Editing a minibinder against a bacterial MaoC family dehydratase

The target is a bacterial MaoC family dehydratase.

Target sequence: MYNAGAKYNIGARFAREDAFNMAEAENKIELDWDALEVGETFEKFEYLLTREMIDTYRKGVMDPEASFPTIAHKVDVRQYNDRYTDAGSVNARCAFHCYNPPEAGKKLTVTAWIADKYLRRGKNYIVTEAVSVDEDGKLIDRVITHELKQPSEVGKKWGG

Starting binder sequence: PPPPVIFVDIVANLEKDLRKRRPLDVTVNVNGKKTRKTVPADGSVRIRTKLRPPIHVDIRVRVR

The predicted pose of the binder on its target:
């Protein structure tokens, strides 16, 4: 069994863990790819973007001018993982759309959902999407991630 | 104000047996400008750009 995935900026891990301190292990569902519905929306979350979060991100990427810490959150993948258990994933494609740099001291609201699912060469792909908006209604960014998913070893089927 | 900087590291390992890691073909598209690189399976692609928003980045990863 292999482990693989897209690497993301270190700073985002701190921000997500603080914002998502939930009892995730008790509520996760075994992924049933056949039953998965495109359009399924995850629970929206809100967090305060602090100067410390931005500074941590900038240190992590070694760039004091880095302006979009929110793309490092990969919230679409995190919200998926808060709900579903599967045997693992591989990040095959990512898209980031950066509209307005977020500002320290403002609340951000993130909405994420299952944007698509498809088969390619016998492999199961799930597309997640997340949009971040600040408290003034300003669109911050949109992240879209394509991941190859695998069933648990028990009852391996999927693939069509 | 200075243009925003976007920095993303992407590492993907598609091999089930990590001892058989293969190089990755990575295509990066920033606002229509495409760049291709081959990186080790545990390598990363750094995207750093100072364009005026909106900035659209699309990253595709394939195993060679």
């Amino acid at each position: 069994m292999y482990n693989a995935g897209a690497k993301y900026n270190i700073g985002a891990r701190f921000a997500r863990e603080d914002a998502f301190n939930m009892a995730e292990a008790e509520n996760k569902i075994e992924l049933d790819w056949d039953a998965l519905e495109v359009g399924e929306t995850f629970e929206k979350f809100e967090y305060l973007l602090t100067r410390e979060m931005i500074d941590t991100y900038r240190k992590g990427v070694m760039d004091p001018e880095a302006s979009f810490p929110t793309i490092a959150h990969k919230v679409d993948v995190r919200q998926y993982n808060d709900r579903y258990t599967d045997a693992g994933s591989v990040n095959a494609r990512c898209a980031f759309h950066c509209y307005n740099p977020p500002e320290a001291g403002k609340k951000l609201t993130v909405t994420a959902w299952i944007a698509d699912k498809y088969l390619r060469r016998g492999k199961n792909y799930i597309v997640t999407e997340a949009v971040s908006v600040d408290e003034d209604g300003k669109l911050i960014d949109r992240v879209i991630t394509h991941e190859l998913k695998q069933p648990s070893e028990v009852g391996k089927k999927w693939g069509g | 104000p200075p243009p925003p900087v976007i920095f993303v590291d992407i590492v993907a390992n598609l091999e089930k047996d990590l001892r058989k890691r293969r190089p990755l073909d990575v295509t990066v598209n920033v606002n229509g400008k495409k760049t291709r690189k081959t990186v080790p399976a545990d390598g990363s692609v750094r995207i750093r750009t100072k364009l005026r928003p909106p900035i659209h980045v699309d990253i595709r990863v394939r195993v060679r």

All structures and binding effects described here are computed predictions, not measurements.

Step 1. The binder receives Glu15Asp and Ile59Val. Glu15 sits in a loop without lasting target contact, while Ile59, in strand 5, pairs its backbone with target Cys94 and rests against Phe96. The edits are predicted to be neutral, and the starting design remains the parent. In a shifted pose, Val59 keeps the backbone bond but trades Phe96 for target Tyr8 and Ile10, an exchange that may roughly balance. Asp15 stays clear of the target.

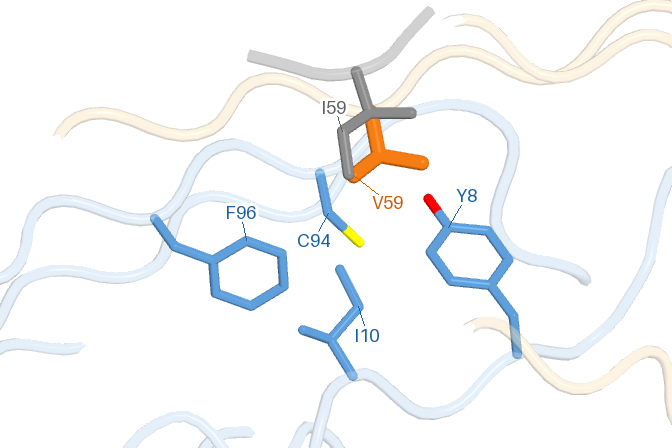
Ile59Val with target Tyr8, Ile10, Cys94 and Phe96; in close-ups the old side chain is gray, the new one orange and the target's residues blue. In every panel, a dashed line is a polar contact in that particular model; the text counts only contacts that most of the models share.

Step 2. Ile55Tyr and Asp58Tyr both change binder strand 5, where Ile55 pairs with the backbone of target Cys98 and Asp58 forms a salt bridge with target Arg93. The variant ranks far lower and is dropped. It cannot be placed reliably on the target. Tyrosine cannot supply the aspartate's charge, and a large ring may crowd the strand pairing, but the two effects cannot be separated.

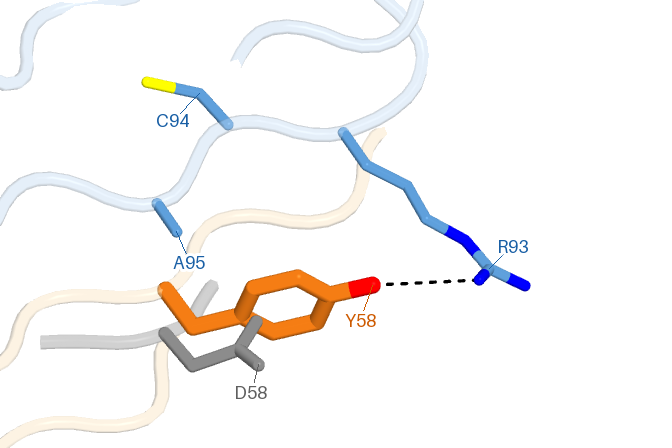
Asp58Tyr with target Arg93, Cys94 and Ala95.

Step 3. This step combines Ile10Val, Asn13Gly and Pro54Glu. In binder strand 1, Ile10 has no stable contact and Asn13 only grazes target Tyr2, Ala4 and Gly5; the loop residue Pro54 lies against target Tyr99. The set is predicted to be strongly deleterious and is discarded. Again no dependable pose emerges. Losing proline's ring against the tyrosine could matter, as could a backbone loosened by adding glycine and removing proline.

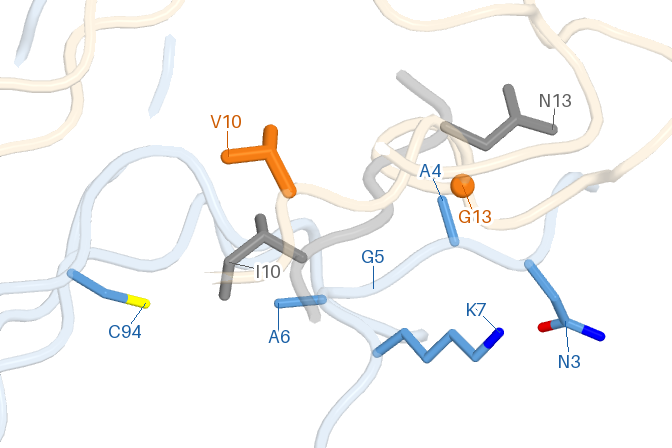
Asn13Gly and Ile10Val, laid onto the parent's pose, with target Asn3, Ala4, Gly5, Ala6, Lys7 and Cys94.

Step 4. Val11Ile and Ala12Asp alter binder strand 1, where Val11 brushes target Lys7 and Ala12 makes no persistent contact. The ranking is essentially unchanged, so the parent stays. The binder shifts, setting Ile11 against target Arg13 and Asp12 loosely beside Ser89 and Asn91. These contacts seem to add little.

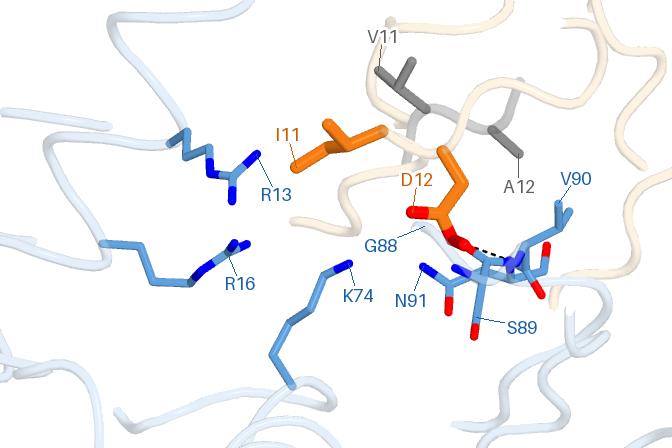
Val11Ile and Ala12Asp with target Arg13, Ser89, Val90 and Asn91.

Step 5. The edits are Lys16Arg and Arg60Leu. The binder's loop residue Lys16 skims target Met1 and Tyr2, and Arg60 in strand 5 lies against target Arg93, positive charge beside positive charge. Together they are predicted to be tolerated, without displacing the parent. The pose moves, Arg16 has no regular partner, and Leu60 still leans on Arg93. Removing the like charge brings no evident gain, so the repulsion may be mild.

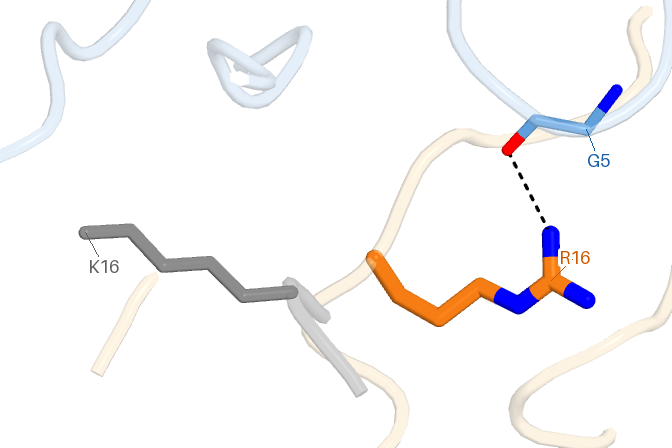
Lys16Arg with target Gly5.

Step 6. Next come Phe7Leu and Arg48His. Binder Phe7, in strand 1, touches target Val61 and hydrogen-bonds to Tyr57 through the backbone; Arg48, in strand 4, forms a salt bridge with target Asp63. This variant ranks level with the parent and is not kept. With some movement of the binder, Leu7 contacts Val61 and Asp63, and His48 hydrogen-bonds to Asp63. The aromatic ring appears dispensable, and histidine may stand in for arginine by preserving a polar link.

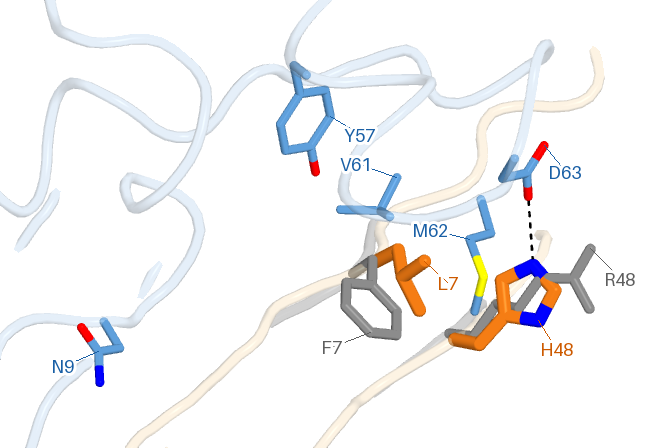
Phe7Leu and Arg48His with target Tyr57, Val61 and Asp63.

Step 7. Phe7Val, Val8Leu and Ile59Val are made together. Binder Phe7 meets target Tyr57 and Val61, Val8 scarcely reaches target Ile71, and Ile59 engages Cys94 and Phe96. The combination is predicted to improve binding and becomes the parent. Val7 sits against Val61 and Asp63, Leu8 reaches Phe96, and Val59 retains only its backbone bond. Binder Arg48 also gains a salt bridge with target Glu65. Since Ile59Val brought no gain in step 1, the strand 1 edits are the likelier cause: valine suits a strand, and the longer leucine covers an aromatic surface.

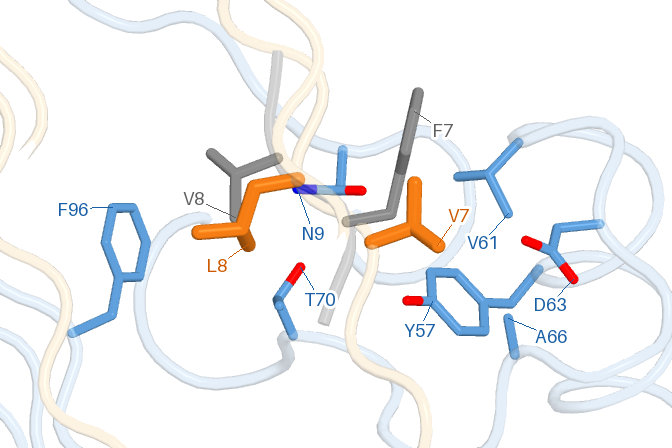
Phe7Val and Val8Leu with target Tyr57, Val61, Asp63 and Phe96.

Step 8. Ile6Arg and Ile10Met fall in binder strand 1. Ile6 nestles against target Phe68 and Cys98, whereas Ile10 has no consistent partner. The pair ranks worse and is set aside. The binder adopts a different pose, with Arg6 forming a salt bridge to target Glu65 and backbone bonds to Ser67, and Met10 on Ile71 and Phe96. A charged side chain probably suits the nonpolar Phe68 patch poorly, though methionine may also drive the rearrangement.

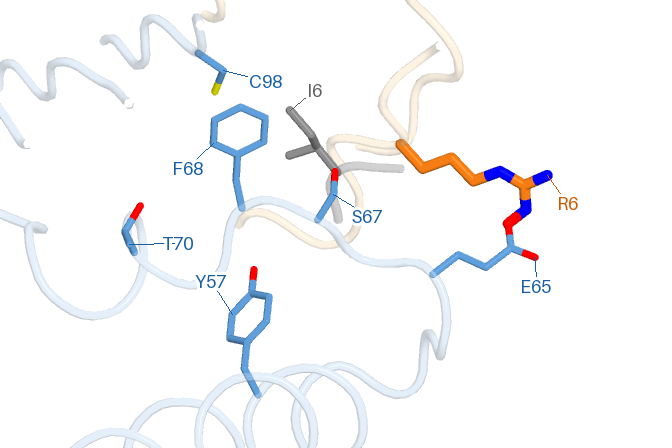
Ile6Arg with target Glu65, Ser67, Phe68 and Cys98.

Step 9. Ala12Ile and Lys20Arg replace a binder strand residue that grazes target Lys7 and a loop residue with no lasting contact. Their predicted effect is neutral, and the parent stands. Ile12 settles on target Tyr8, and Arg20 brushes Tyr2. As the pose shifts, binder Ile6 gains target Asn100 and Pro101, but binder Val5 loses Glu65, Ala66 and Ser67, so gains and losses may cancel.

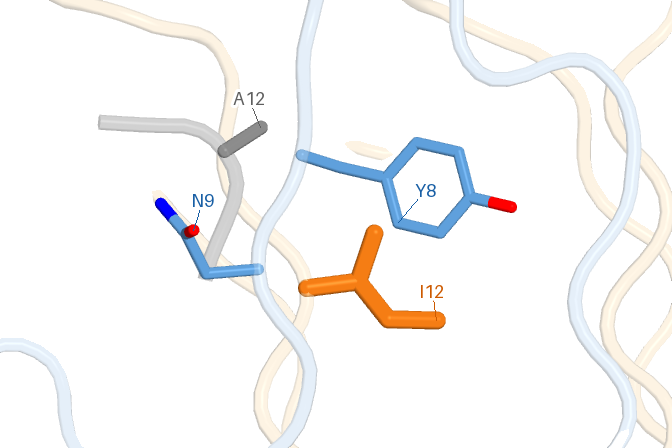
Ala12Ile with target Tyr8 and Asn9.

Step 10. The binder takes Leu8Val, Ile55Ala and Asp58Leu. Leu8 covers target Phe96, Ile55 pairs with Cys98, and Asp58 offsets the charge of Arg93. The result ranks much worse and is rejected. In the shifted complex, Val8 falls short of the target, Ala55 keeps its backbone bond, and Leu58 touches Ala95 with the salt bridge gone. Binder Arg48 also loses target Glu65. Positions 55 and 58 changed together in step 2 as well, suggesting that at least one matters greatly, although shortening Leu8 may contribute here.

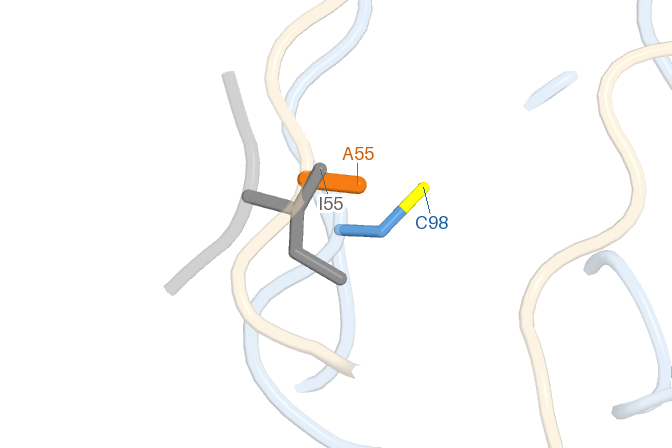
Ile55Ala with target Cys98.

Step 11. Arg19Glu and Arg60Glu reverse charges on the binder. Arg19 is in a loop with no regular target contact, and Arg60 flanks target Arg93. The variant ranks neither higher nor lower, leaving the parent in place. Glu19 remains unengaged, and Glu60 rests on Arg93 without forming a salt bridge. As in step 5, charge at position 60 seems to count for little.

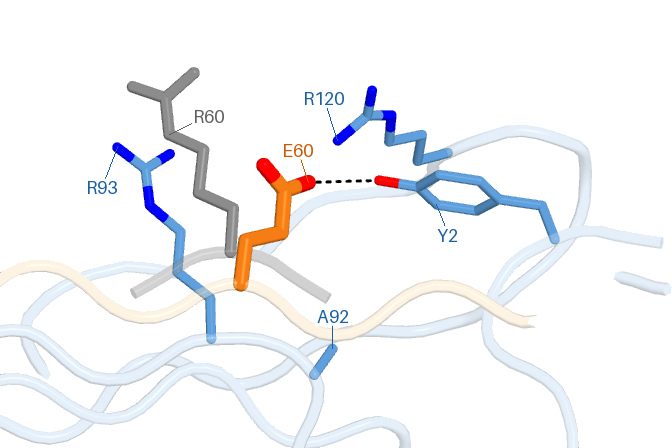
Arg60Glu with target Tyr2, Ala92, Arg93 and Arg120.

Step 12. Val57Ile and Val59Ile each add a methyl group to binder strand 5. Val57 contacts target Phe96 through both backbone and side chain, and Val59 pairs with Cys94. This variant ranks higher and is the new parent. The backbone bonds persist, Ile57 stays on Phe96, and the restored Ile59 reaches target Tyr8; binder Ile55 now packs against Cys98 too. Isoleucine probably fills this nonpolar face better while keeping the beta branching that favors a strand.

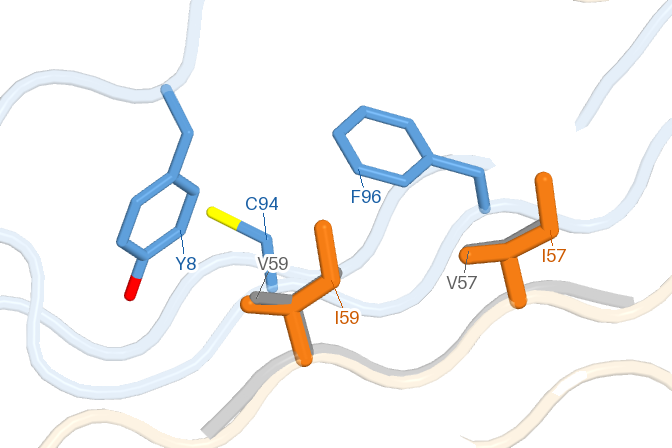
Val57Ile and Val59Ile with target Tyr8, Cys94 and Phe96.

Step 13. Pro4Leu changes a binder loop residue lying on target Phe68 and Pro101, and Leu8Ile changes the one on Phe96. The edits are predicted to be tolerated but are not carried forward. Leu4 retains only Pro101, Ile8 still reaches Phe96, and neighboring packing thins, including binder Ile6 on Phe68. Either leucine or isoleucine seems large enough at position 8.

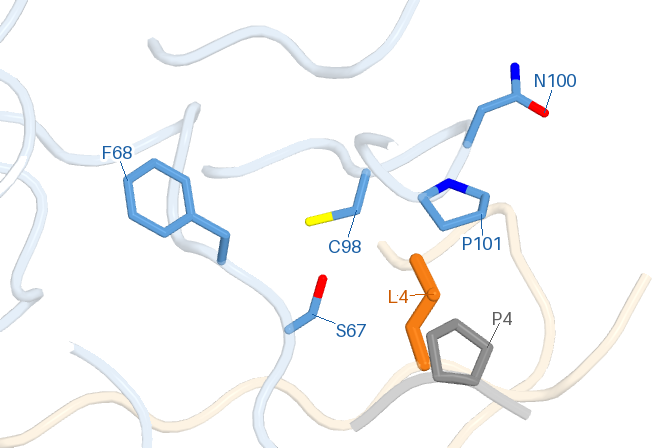
Pro4Leu with target Phe68, Cys98 and Pro101.

Step 14. In Leu8Asn and Leu14Ala, the binder residues replaced are those against target Phe96 and, from a loop, target Asn9. The prediction is that binding is impaired, so the parent is retained. The pose shifts, Asn8 has no stable contact, and Ala14 only skims target Val90. A polar amide is probably a poor substitute for leucine beside phenylalanine, though the truncation at position 14 may share the cost.

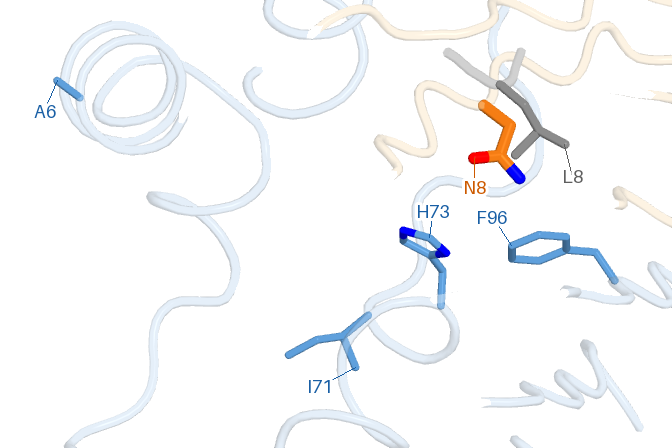
Leu8Asn with target Ala6, Ile71, His73 and Phe96.

Step 15. Asn13Met is paired with Ile55Leu. Binder Asn13 makes no steady contact in this parent, while Ile55 both hydrogen-bonds to and packs against target Cys98. The design ranks lower and is abandoned. Leu55 keeps those interactions in a shifted pose, and Met13 lightly touches target Lys7, Tyr8 and Asn9. The contacts do not explain the decline; losing beta branching at position 55 is one possibility, and losing Asn13, as in step 3, is another.

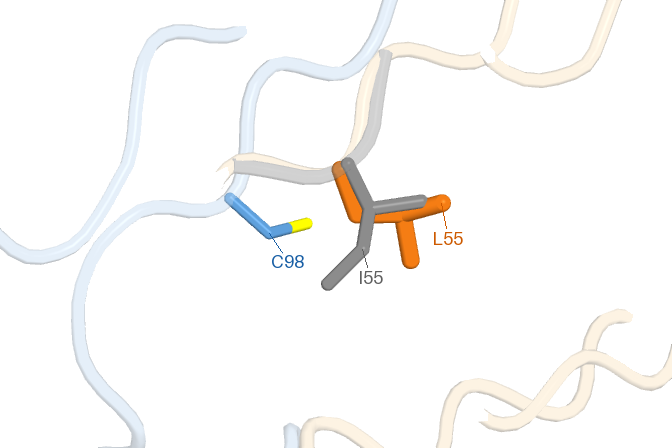
Ile55Leu with target Cys98.

Step 16. Val7Tyr and Arg60Gln replace the binder residue against target Val61 and Asp63 and the one beside Arg93. They are predicted to be damaging and are not adopted. Tyr7 touches Val61 and makes a backbone bond to Tyr57, as Phe7 did, while Gln60 stays on Arg93. Binder Arg46 loses its hold on target Val61, and Arg48 its bridge to Glu65. Given the earlier tolerance at position 60, the ring is the likelier cause, perhaps by displacing these arginines.

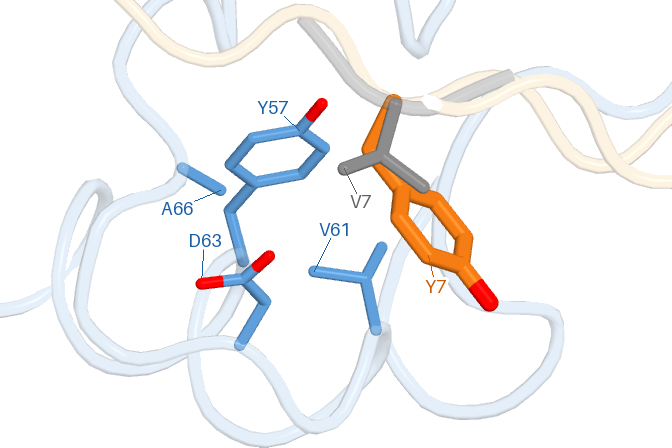
Val7Tyr with target Tyr57, Val61, Asp63 and Ala66.

Step 17. Val7His comes with Arg48Trp. Binder Val7 lies on target Val61 and Asp63, and Arg48 bridges to Asp63 and Glu65. The variant ranks below the parent, which stays. The binder slides, with His7 bonding to Asp63 and the Ser67 backbone and touching Glu65, while Trp48 merely grazes Asp63. The new bonds apparently fail to repay the lost salt bridges and Val61 packing.

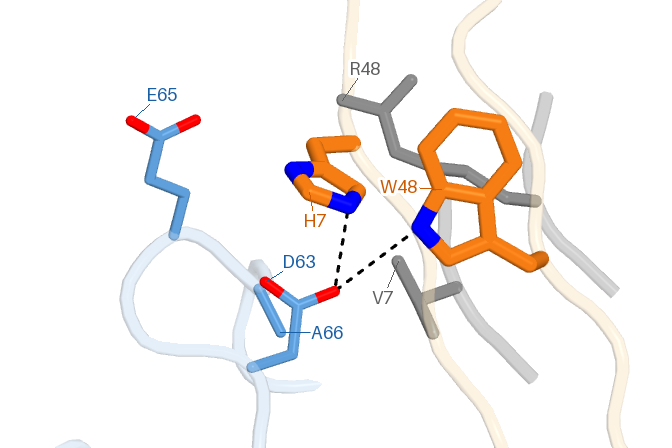
Val7His and Arg48Trp with target Asp63, Glu65 and Ala66.

Step 18. Val7Ile and Ala12Asn both lie in binder strand 1, where Val7 contacts target Val61 and Asp63 and Ala12 has no lasting partner. The pair is predicted to be beneficial and is kept. Ile7 touches the same residues, and Asn12 makes no stable contact, so the contacts offer no clear explanation. The extra methyl group may fit more snugly against Val61, but an indirect effect of asparagine cannot be excluded.

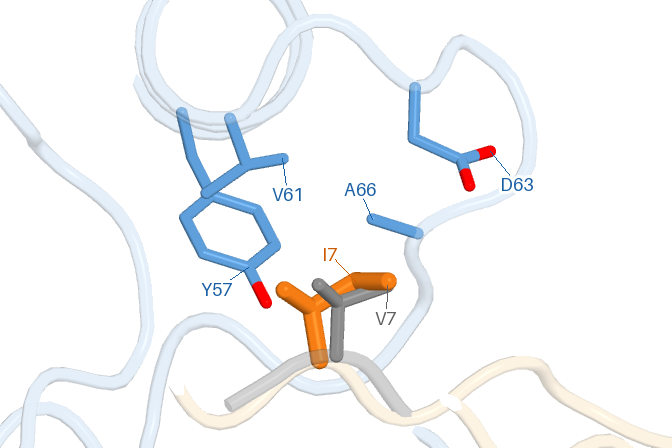
Val7Ile with target Tyr57, Val61, Asp63 and Ala66.

The design from step 18 is the best overall. It ranks far higher than the start, has a confidently predicted interface, and carries the net edits Phe7Ile, Val8Leu, Ala12Asn and Val57Ile.

Final binder sequence: PPPPVIILDIVNNLEKDLRKRRPLDVTVNVNGKKTRKTVPADGSVRIRTKLRPPIHIDIRVRVR

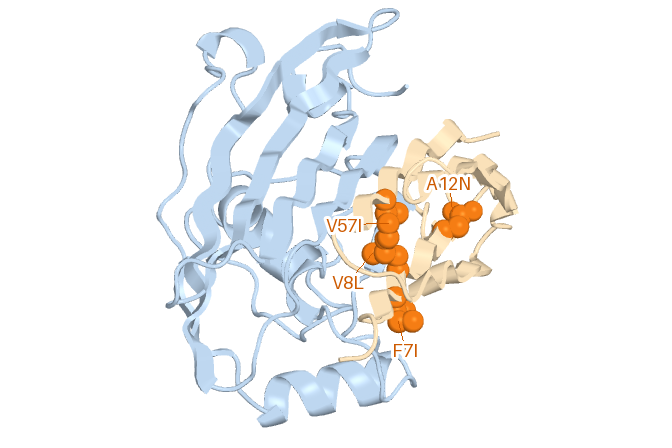
The final complex, with the target pale blue, the binder pale orange and the side chains that differ from the start as orange spheres.

The predictions favor a binder that pairs its backbone with the target's strands. Binder residues 55, 57, 59 and 61 run along target Cys98, Phe96, Cys94 and Ala92. In the final model, binder Asp9, Val11 and Leu14 also make backbone bonds to the target stretch from Ala6 to Ile10, and binder Val5 pairs with Ser67.

Medium-sized aliphatic side chains are favored on the nonpolar surfaces: isoleucine at binder positions 55, 57 and 59, isoleucine at 6 against target Phe68, isoleucine or valine at 7 against Val61, and leucine or isoleucine at 8 against Phe96. Around them, the best model keeps binder Pro53, Pro54 and His56 on target Tyr99, Asp58 opposite Arg93, and Arg48 and Lys50 facing the acidic Asp63 and Glu65 loop. Positions 12 and 60 appear permissive.

The predictions argue against rings at binder position 7, a charge at 6, a short or polar residue at 8, tryptophan at 48, and replacing Ile55 or Asp58. Because every step combined edits, these single-position preferences remain inferences.